Nanobody substitutions against sulfurtransferase TusA

A cysteine in a loop just ahead of a helix marked the site on sulfurtransferase TusA where this nanobody (VHH) was modelled. All structures and binding changes described here were computed predictions, not laboratory observations.

Target sequence: MTENENIKPKLLVDCVGLYCPIPIFNTATEMEKLMPGEVLEMVTGDPAAVQDIPRWAKRAGHKLIKLFKEGEQFHFLIQKG

Starting nanobody: DVQLVESGGGLVQPGGSLRLSCAASGFTSSINFMSWFRQAPGKEREFIGAILIKNGITYYADSEKGRFTISRDNSKNTLYLQMNSLRPEDTAVYYCAAYVRLSLSAHGYIEYWGQGTLVTVSS

Modelled complex:
């Protein structure tokens, strides 16, 4: 698998050790820095984010591209709409 | 330093409405976002919703979507929670929180909490 098949985020939002509502607002705040089509990655150990982030992204007009778990952390790749 | 004072709690009948207030004072210009939580007897503290101060965008937990509305009076630094169609299971202490971003770290916030206001929904 090549690097081009993996989504390459422009910005990483580190929310490790944070929980609701902080990961949502950190993600929303940092998304304002991106142009449409650019991808943000957010990382958190908060299991509530698995439901909260996709719902927020849909309401905000963004697209959840990928959600995966690595170790104890959930990774969210979100494309600005 | 930020101080938060909740008010507006009380006894209300099922089906009724109640509006809670959270007055913020102190270094309120430094607040990034504010939120409402509640804690029912014997349960964990539950997130209700939040508002980003800069642009007024709101986010709500799924469980109370549609019955509760968060709003803010910019001129008075006051956060509101409008609660409609109240049920006995809404009985809880309701807390207001404010979050101030540490300027040197995107990761950290200082959290300020009010003392809470009791809402009892009972016939």
């Amino acid at each position: 698998m090549t690097e081009n098949e993996n989504i390459k985020p422009k910005l990483l939002v580190d929310c490790v050790g944070l929980y609701c509502p902080i990961p949502i607002f950190n993600t929303a705040t940092e998304m304002e820095k991106l142009m449409p089509g650019e991808v943000l990655e957010m990382v958190t150990g908060d299991p509530a984010a698995v439901q909260d982030i996709p719902r927020w992204a849909k309401r905000a007009g963004h697209k959840l591209i990928k959600l995966f778990k690595e170790g104890e952390q959930f990774h969210f790749l979100i494309q600005k709409g | 330093d930020v101080q938060l004072v909740e008010s507006g709690g009380g006894l209300v009948q099922p089906g009724g409405s109640l509006r809670l207030s959270c007055a913020a004072s102190g270094f309120t210009s430094s607040i990034n976002f504010m939120s409402w939580f509640r804690q029912a007897p014997g349960k964990e503290r539950e997130f209700i919703g939040a508002i980003l101060i800069k642009n007024g965008i709101t986010y709500y937990a799924d469980s109370e979507k549609g019955r509760f509305t968060i709003s803010r009076d910019n001129s008075k630094n006051t956060l509101y929670l409008q609660m409609n169609s109240l049920r006995p299971e809404d009985t809880a202490v309701y807390y207001c929180a404010a979050y101030v971003r540490l300027s040197l770290s995107a990761h950290g916030y200082i959290e300020y909490w009010g003392q809470g206001t009791l809402v009892t929904v009972s016939s």

Residues were numbered sequentially along each chain, without an antibody scheme, and belong to the binder unless marked as the target's. At the start, F33, F37, F47, A50, L52 and Y99 covered target C20, P21, I22 and F25. Y59 lay against target I24, F25 and W56, and Y109 against target I22 and N26. Each round altered the best design so far, called the baseline.

In round 1, for the Y59R/Y99F variant, the predicted affinity declined. Y59 in CDR2 had rested on hydrophobic target side chains, and Y99 in CDR3 on target P21 and I22. The variant could not be placed reliably. Putting a charge on that surface seemed more disruptive than removing a hydroxyl, but the substitutions were not separated.

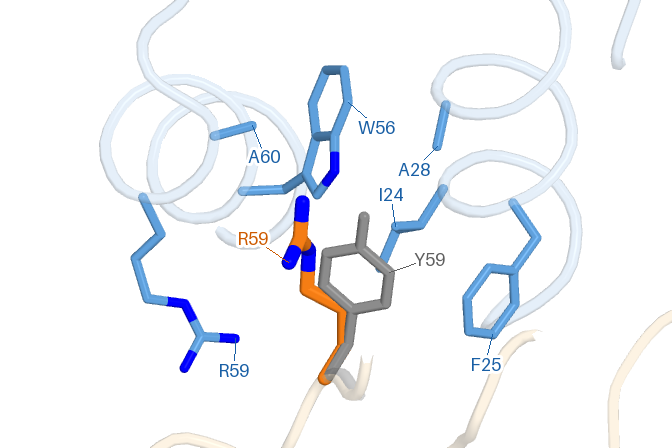
Y59R overlaid on the earlier pose near target I24, F25 and W56, with the old side chain gray, the new one orange and target residues blue. Throughout, dashed lines are the polar contacts of just the one model drawn; some don't hold up in repeat predictions, and the text doesn't count them.

The binder bearing F33R/Y99F/Y109N/E111R, in round 2, was predicted to engage the target less tightly than the baseline. The three original rings had all met target I22, which E111 only grazed. No dependable pose emerged, possibly because two of those rings gave way to polar side chains.

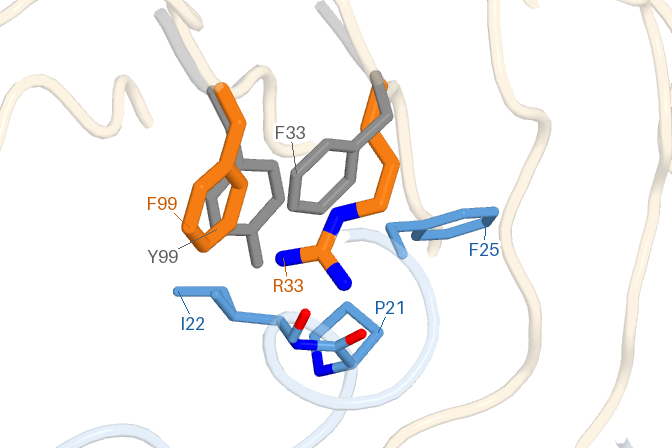
F33R/Y99F overlaid on the earlier pose near target P21, I22 and F25.

For F33D in round 3, the computed binding outlook was likely negative. F33 in CDR1 had covered target P21, I22 and F25, and with aspartate the binder's placement became uncertain. A carboxylate probably paid to shed its water there and found no partner. The starting design remained the baseline.

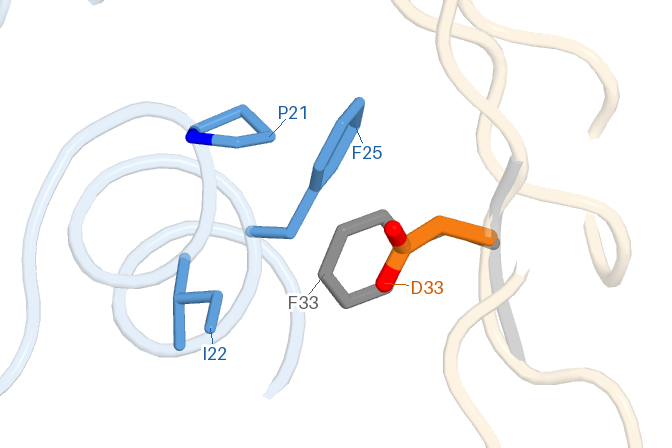
F33D overlaid on the earlier pose near target P21, I22 and F25.

Carrying H107K/Y109W, the round 4 binder outperformed the baseline in predicted binding. In CDR3, H107 had only brushed the target, whereas K107 lay against target L18 and formed a salt bridge with target D14. W109 kept tyrosine's contact with target I22 and hydrogen bond to target N26, and its larger ring reached target F25. The pose shifted, taking F33 off target P21 and I22 and bringing I57 onto target R59 and A60. Either substitution could have supplied the gain, and both were carried forward.

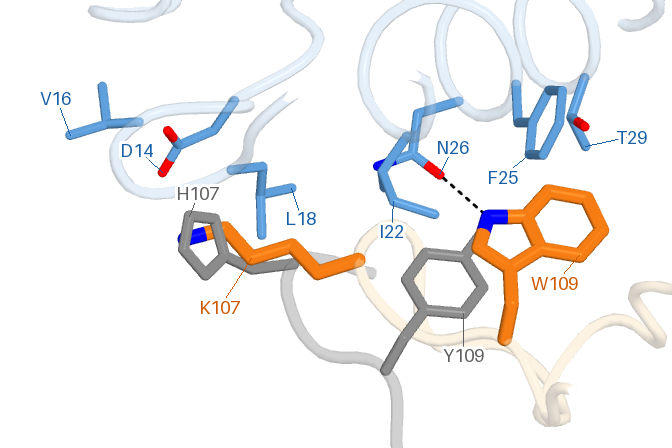
H107K/Y109W with target D14, L18, I22, F25 and N26.

In round 5, the R101Q/W109E variant showed greatly reduced binding in the prediction. R101 in CDR3 had touched target T29 and paired with target E30. No reliable pose remained. Removing that positive charge while placing an acid by target I22 and F25 plausibly cost both attraction and packing.

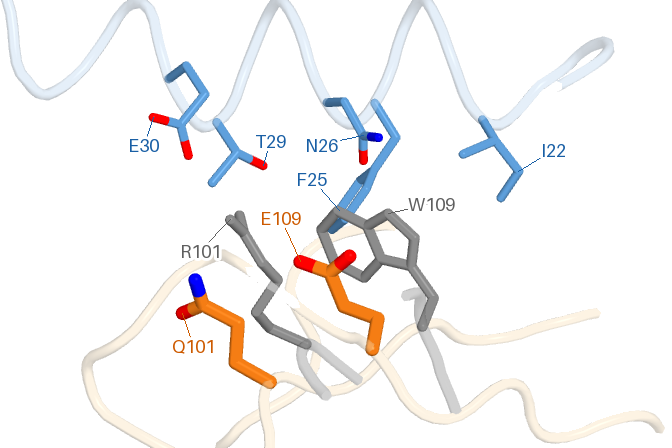
R101Q/W109E with target I22, F25, N26, T29 and E30.

By the model's reckoning, the Y59N/R101N variant of round 6 was a weaker binder than the baseline. N59 hydrogen-bonded to the backbone of target W56 but no longer reached target I24, while N101 gave up the salt bridge to target E30. Both asparagines may have been too short.

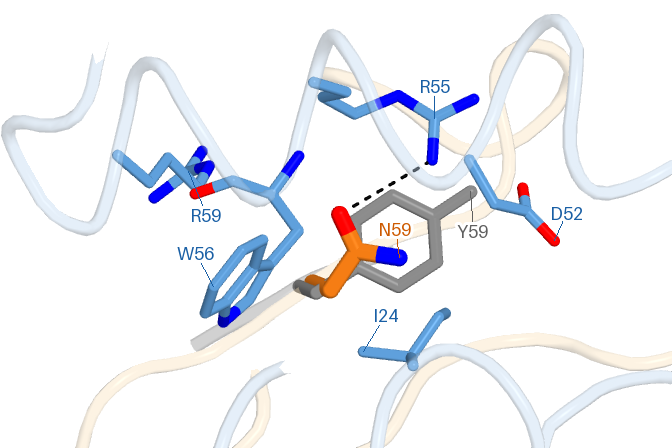
Y59N with target I24, D52, R55 and W56.

For round 7's T58S/Y59T/A106L/W109L variant, the modelled affinity fell. S58 lost threonine's hydrogen bonds to target R59, T59 left target W56, and L109 held only target I22. L106 gained packing on target N26 and E30, but R101 lost its salt bridge. The new contacts apparently did not make up for the old.

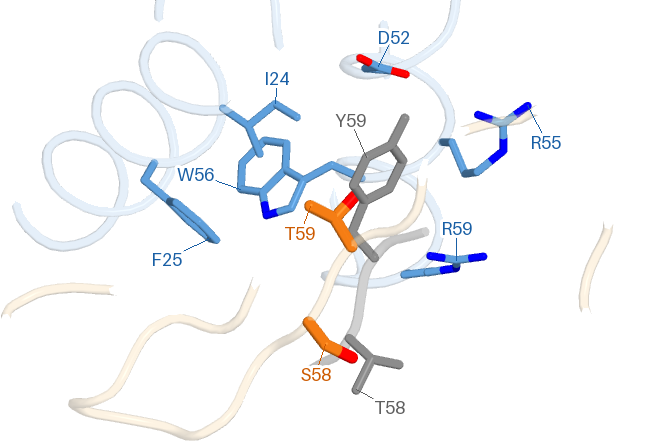
T58S/Y59T with target I24, W56 and R59.

The binder bearing T58W, in round 8, was expected to engage the target about as tightly as the baseline. This CDR2 position kept its backbone hydrogen bond to target R59 and traded the side-chain bond for packing, while K107 parted from target D14. Gains and losses may have cancelled, and T58 stayed.

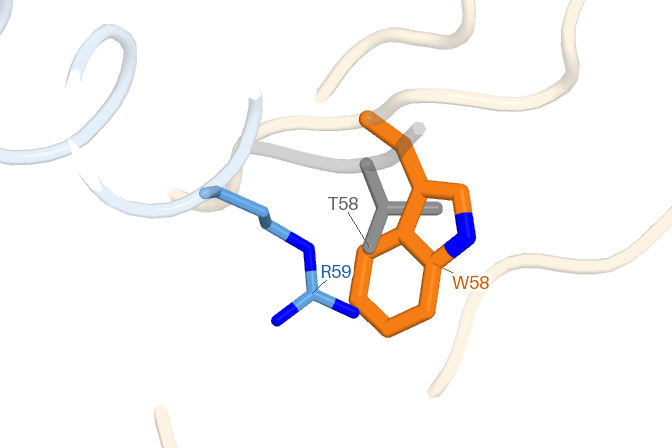
T58W beside target R59.

For I57M in round 9, the predicted outlook was likely positive. In CDR2, isoleucine had met target R59 and A60, whereas methionine met target W56 and A60. Its flexible, unbranched chain may have fitted better against the tryptophan ring. I57M joined H107K/Y109W in the baseline.

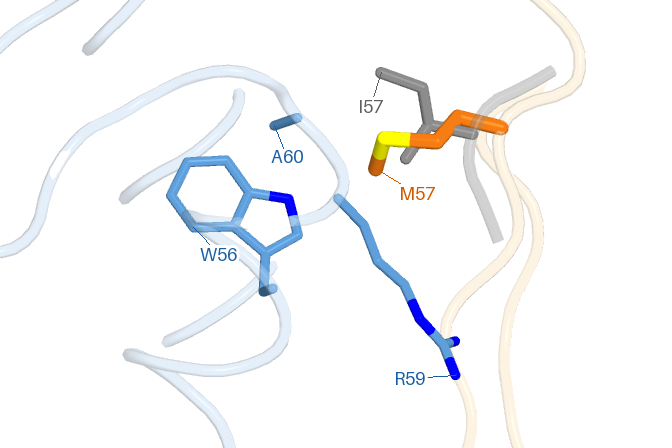
I57M with target W56, R59 and A60.

With Y59R/Y99Q/W109K/E111M, the round 10 binder fell far short of the baseline in modelled binding. Y59 had by now been touching target I24, R55 and W56 and hydrogen-bonding to target D52, while Y99 and W109 shared target I22 and F25. The variant had no trustworthy pose, probably because all three rings became polar or charged chains.

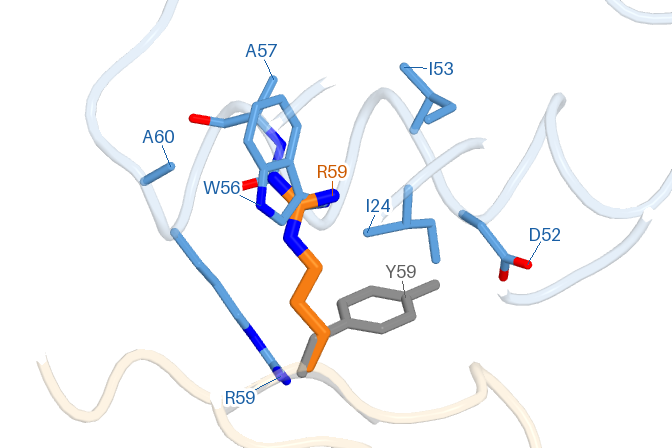
Y59R overlaid on the earlier pose near target I24, D52 and W56.

In round 11, the L104S/K107H variant showed essentially unchanged predicted binding. L104 in CDR3 had no lasting contact, and serine only skimmed target E30. Position 107 moved from target D14 to target L18, apparently an even exchange, and M57 slipped off target W56. Neither substitution was kept.

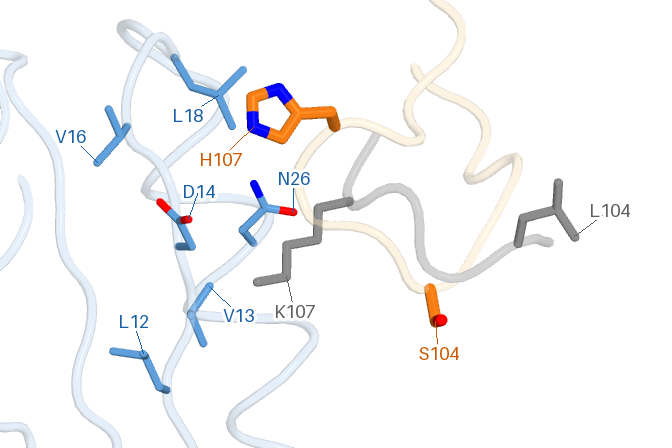
L104S/K107H with target D14, V16, L18 and N26.

The model rated round 12's M57F variant a weaker binder than the baseline. Phenylalanine kept the contact with target W56 but exchanged target A60 for target R59. The rigid ring may have fitted less well in this particular design, though the contacts did not clearly explain the loss.

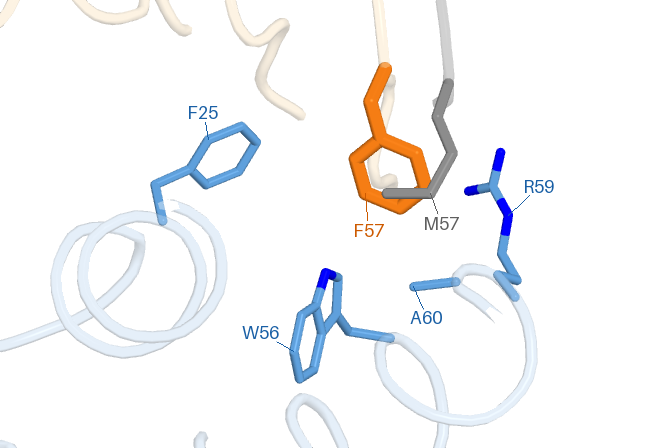
M57F with target F25, W56, R59 and A60.

For the W109I/E111L variant in round 13, the computed affinity dropped sharply. No convincing complex was found. Since E111 had scarcely met the target, W109 seemed the costlier loss: isoleucine, although hydrophobic, offered neither a broad ring for target I22 and F25 nor a side-chain donor for target N26.

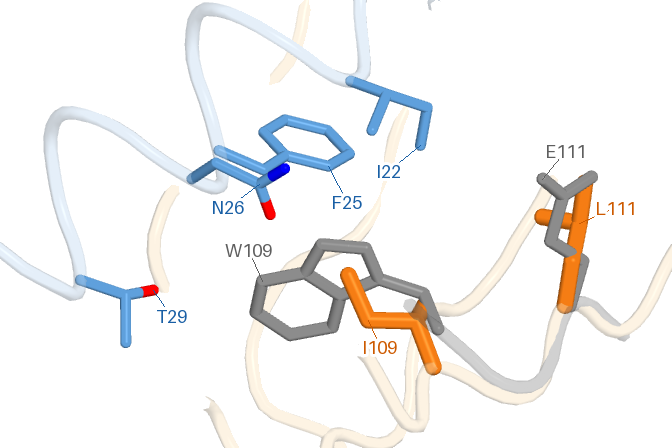
W109I/E111L overlaid on the earlier pose near target I22, F25 and N26.

The round 14 binder, bearing F33K/Y59R/Y99L/R101K, was predicted to hold the target far less tightly than the baseline. F33 and Y99 had covered target F25, Y59 had bonded to target D52, and R101 to target N26 and E30. The variant's placement was unresolved, plausibly because three rings were removed and two gave way to charges.

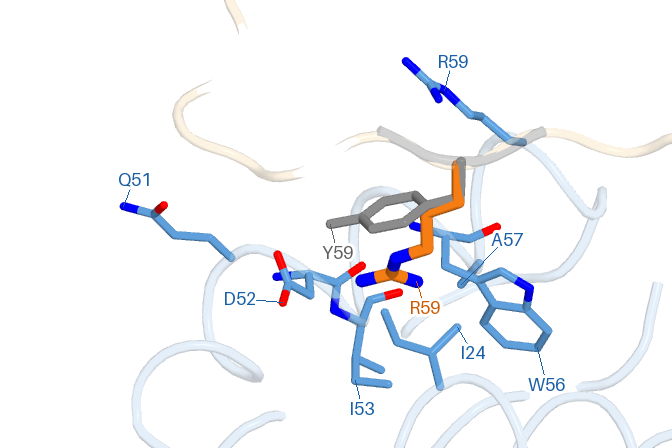
Y59R overlaid on the earlier pose near target I24, D52, W56 and R59.

For F33W/T58L/Y59R/K107R in round 15, the modelled outlook was strongly negative. W33 kept target F25 and added target A28, but L58 made no stable contact and R107 left target D14. Arginine at binder position 59 retained only target W56, losing the bond to target D52. Elsewhere, M57 lost its packing and K54 its salt bridge to target E32, so the damage appeared spread across CDR2.

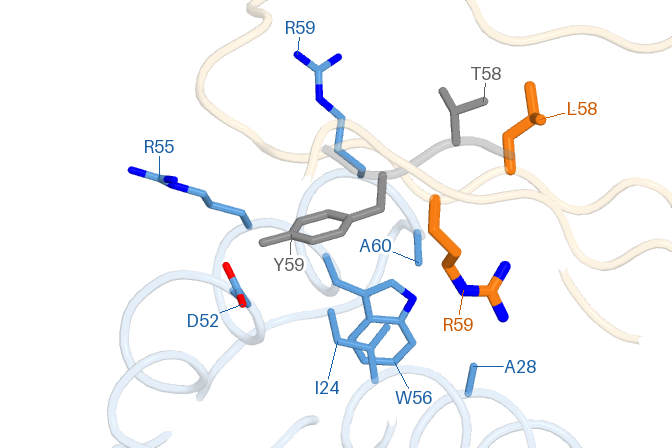
T58L/Y59R with target I24, D52, R55, W56 and R59.

Carrying Y99R/R101E, the round 16 binder was predicted to underperform the baseline by a wide margin. It could not be positioned with confidence. A charge replaced the ring on target I22 and F25, and an acid replaced the partner of target E30, probably turning attraction into repulsion.

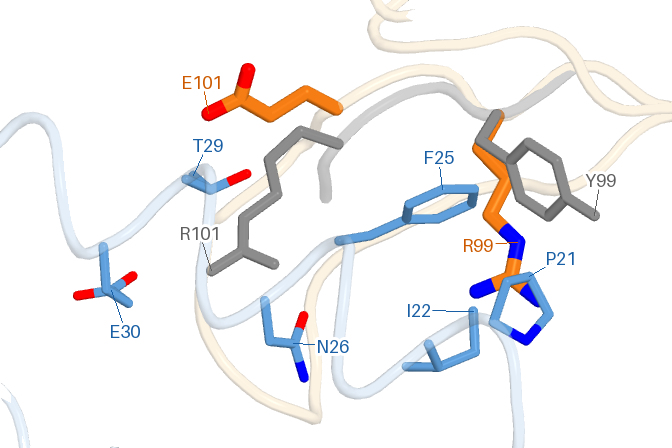
Y99R/R101E overlaid on the earlier pose near target I22, F25 and E30.

In round 17, the L52S/M57F/A106P/K107H variant showed greatly improved predicted binding and became the baseline. Where A106 had made no lasting contact, P106 rested on target V13 and D14, with a backbone hydrogen bond to target N26. H107 bonded to the backbone of target D14 and lay against target L18. F57 spanned target W56, R59 and A60, while position 52 had no steady contact before or after. At target R55, a backbone hydrogen bond from A61 replaced the salt bridge from D62.

Proline may have stiffened CDR3 in a useful shape, but no variant isolated it. M57F had been unfavorable alone and K107H neutral alongside L104S, so their value may have depended on the accompanying substitutions.

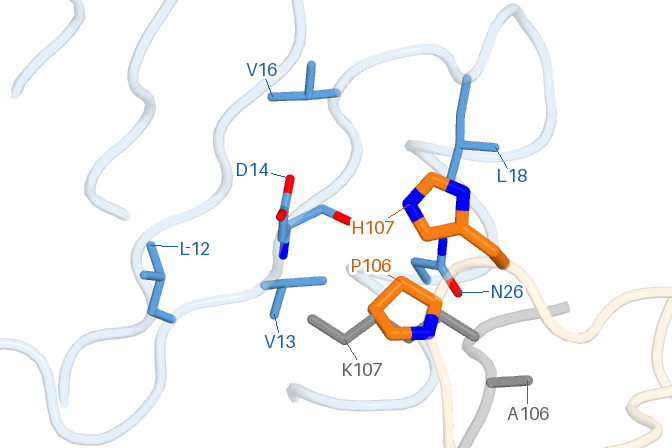
A106P/K107H with target V13, D14, L18 and N26.

By the model's estimate, the Y59A variant of round 18 was a much weaker binder than the baseline. Tyrosine had lain among target I24, R55 and W56 and bonded to both the side chain and backbone of target D52. Alanine made only glancing contacts, and the returning salt bridge from D62 to target R55 did not compensate. This lone substitution pointed to Y59 as an anchor.

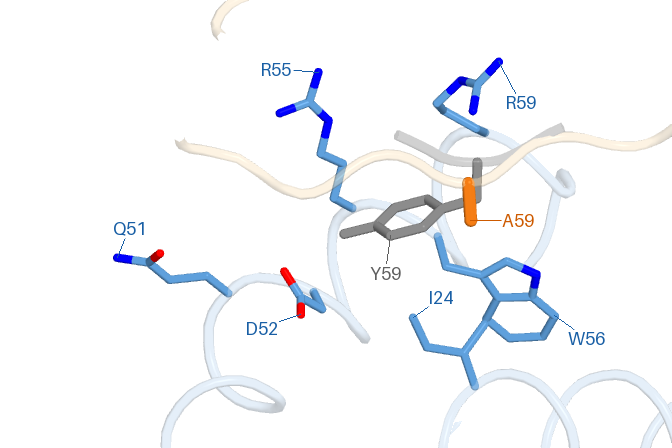
Y59A with target I24, D52, R55 and W56.

For round 19's F57Y/T58W/R101L/H107V variant, the predicted affinity declined. Y57 held only target A60, W58 lost the backbone bond to target R59, and L101 could not pair with target E30. V107 left target D14 and L18 for target N26, T29 and E30, and Y59 parted from target D52. Added hydrophobic contact seemingly failed to replace the polar bonds.

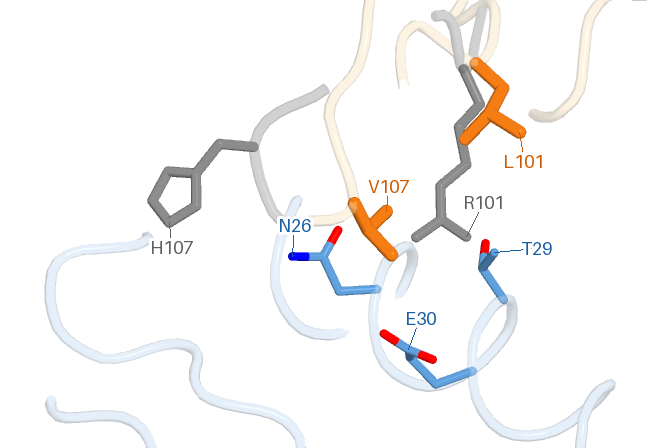
R101L/H107V near target N26, T29 and E30, with the old binder overlaid on the new pose.

The best design came from round 17 and was predicted to bind far better than the start. It carried L52S/I57F/A106P/Y109W, with position 107 back at its original histidine.

Final nanobody: DVQLVESGGGLVQPGGSLRLSCAASGFTSSINFMSWFRQAPGKEREFIGAISIKNGFTYYADSEKGRFTISRDNSKNTLYLQMNSLRPEDTAVYYCAAYVRLSLSPHGWIEYWGQGTLVTVSS

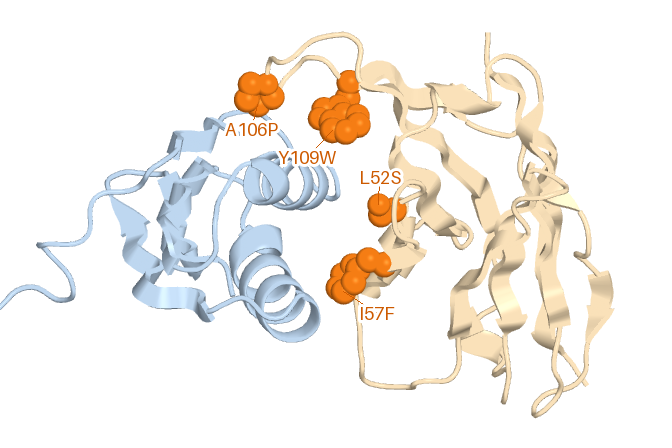
The final complex, with the target pale blue, the binder pale orange and side chains that differ from the start as orange spheres.

The predictions favored aromatic cover over target C20, P21, I22 and F25, supplied by F33, Y99, W109 and the unvaried framework residues F37 and F47. Tryptophan at 109 combined that packing with a hydrogen bond to target N26. They also favored tyrosine at 59, with its ring against target I24 and W56 and its hydroxyl able to reach target D52. Single substitutions supported F33 and Y59 directly, while the case for Y99 and W109 rested on combinations.

Around this core, the favored design had arginine at 101 facing target E30, lysine at 54 facing target E32, and proline and histidine at 106 and 107 near target D14. Position 57 suited a hydrophobic side chain reaching both target W56 and A60, methionine or phenylalanine depending on the rest of the design. Positions 58 and 104 tolerated some change. The predictions argued against charged or small side chains in place of the core rings, and every combination that removed R101 fared worse.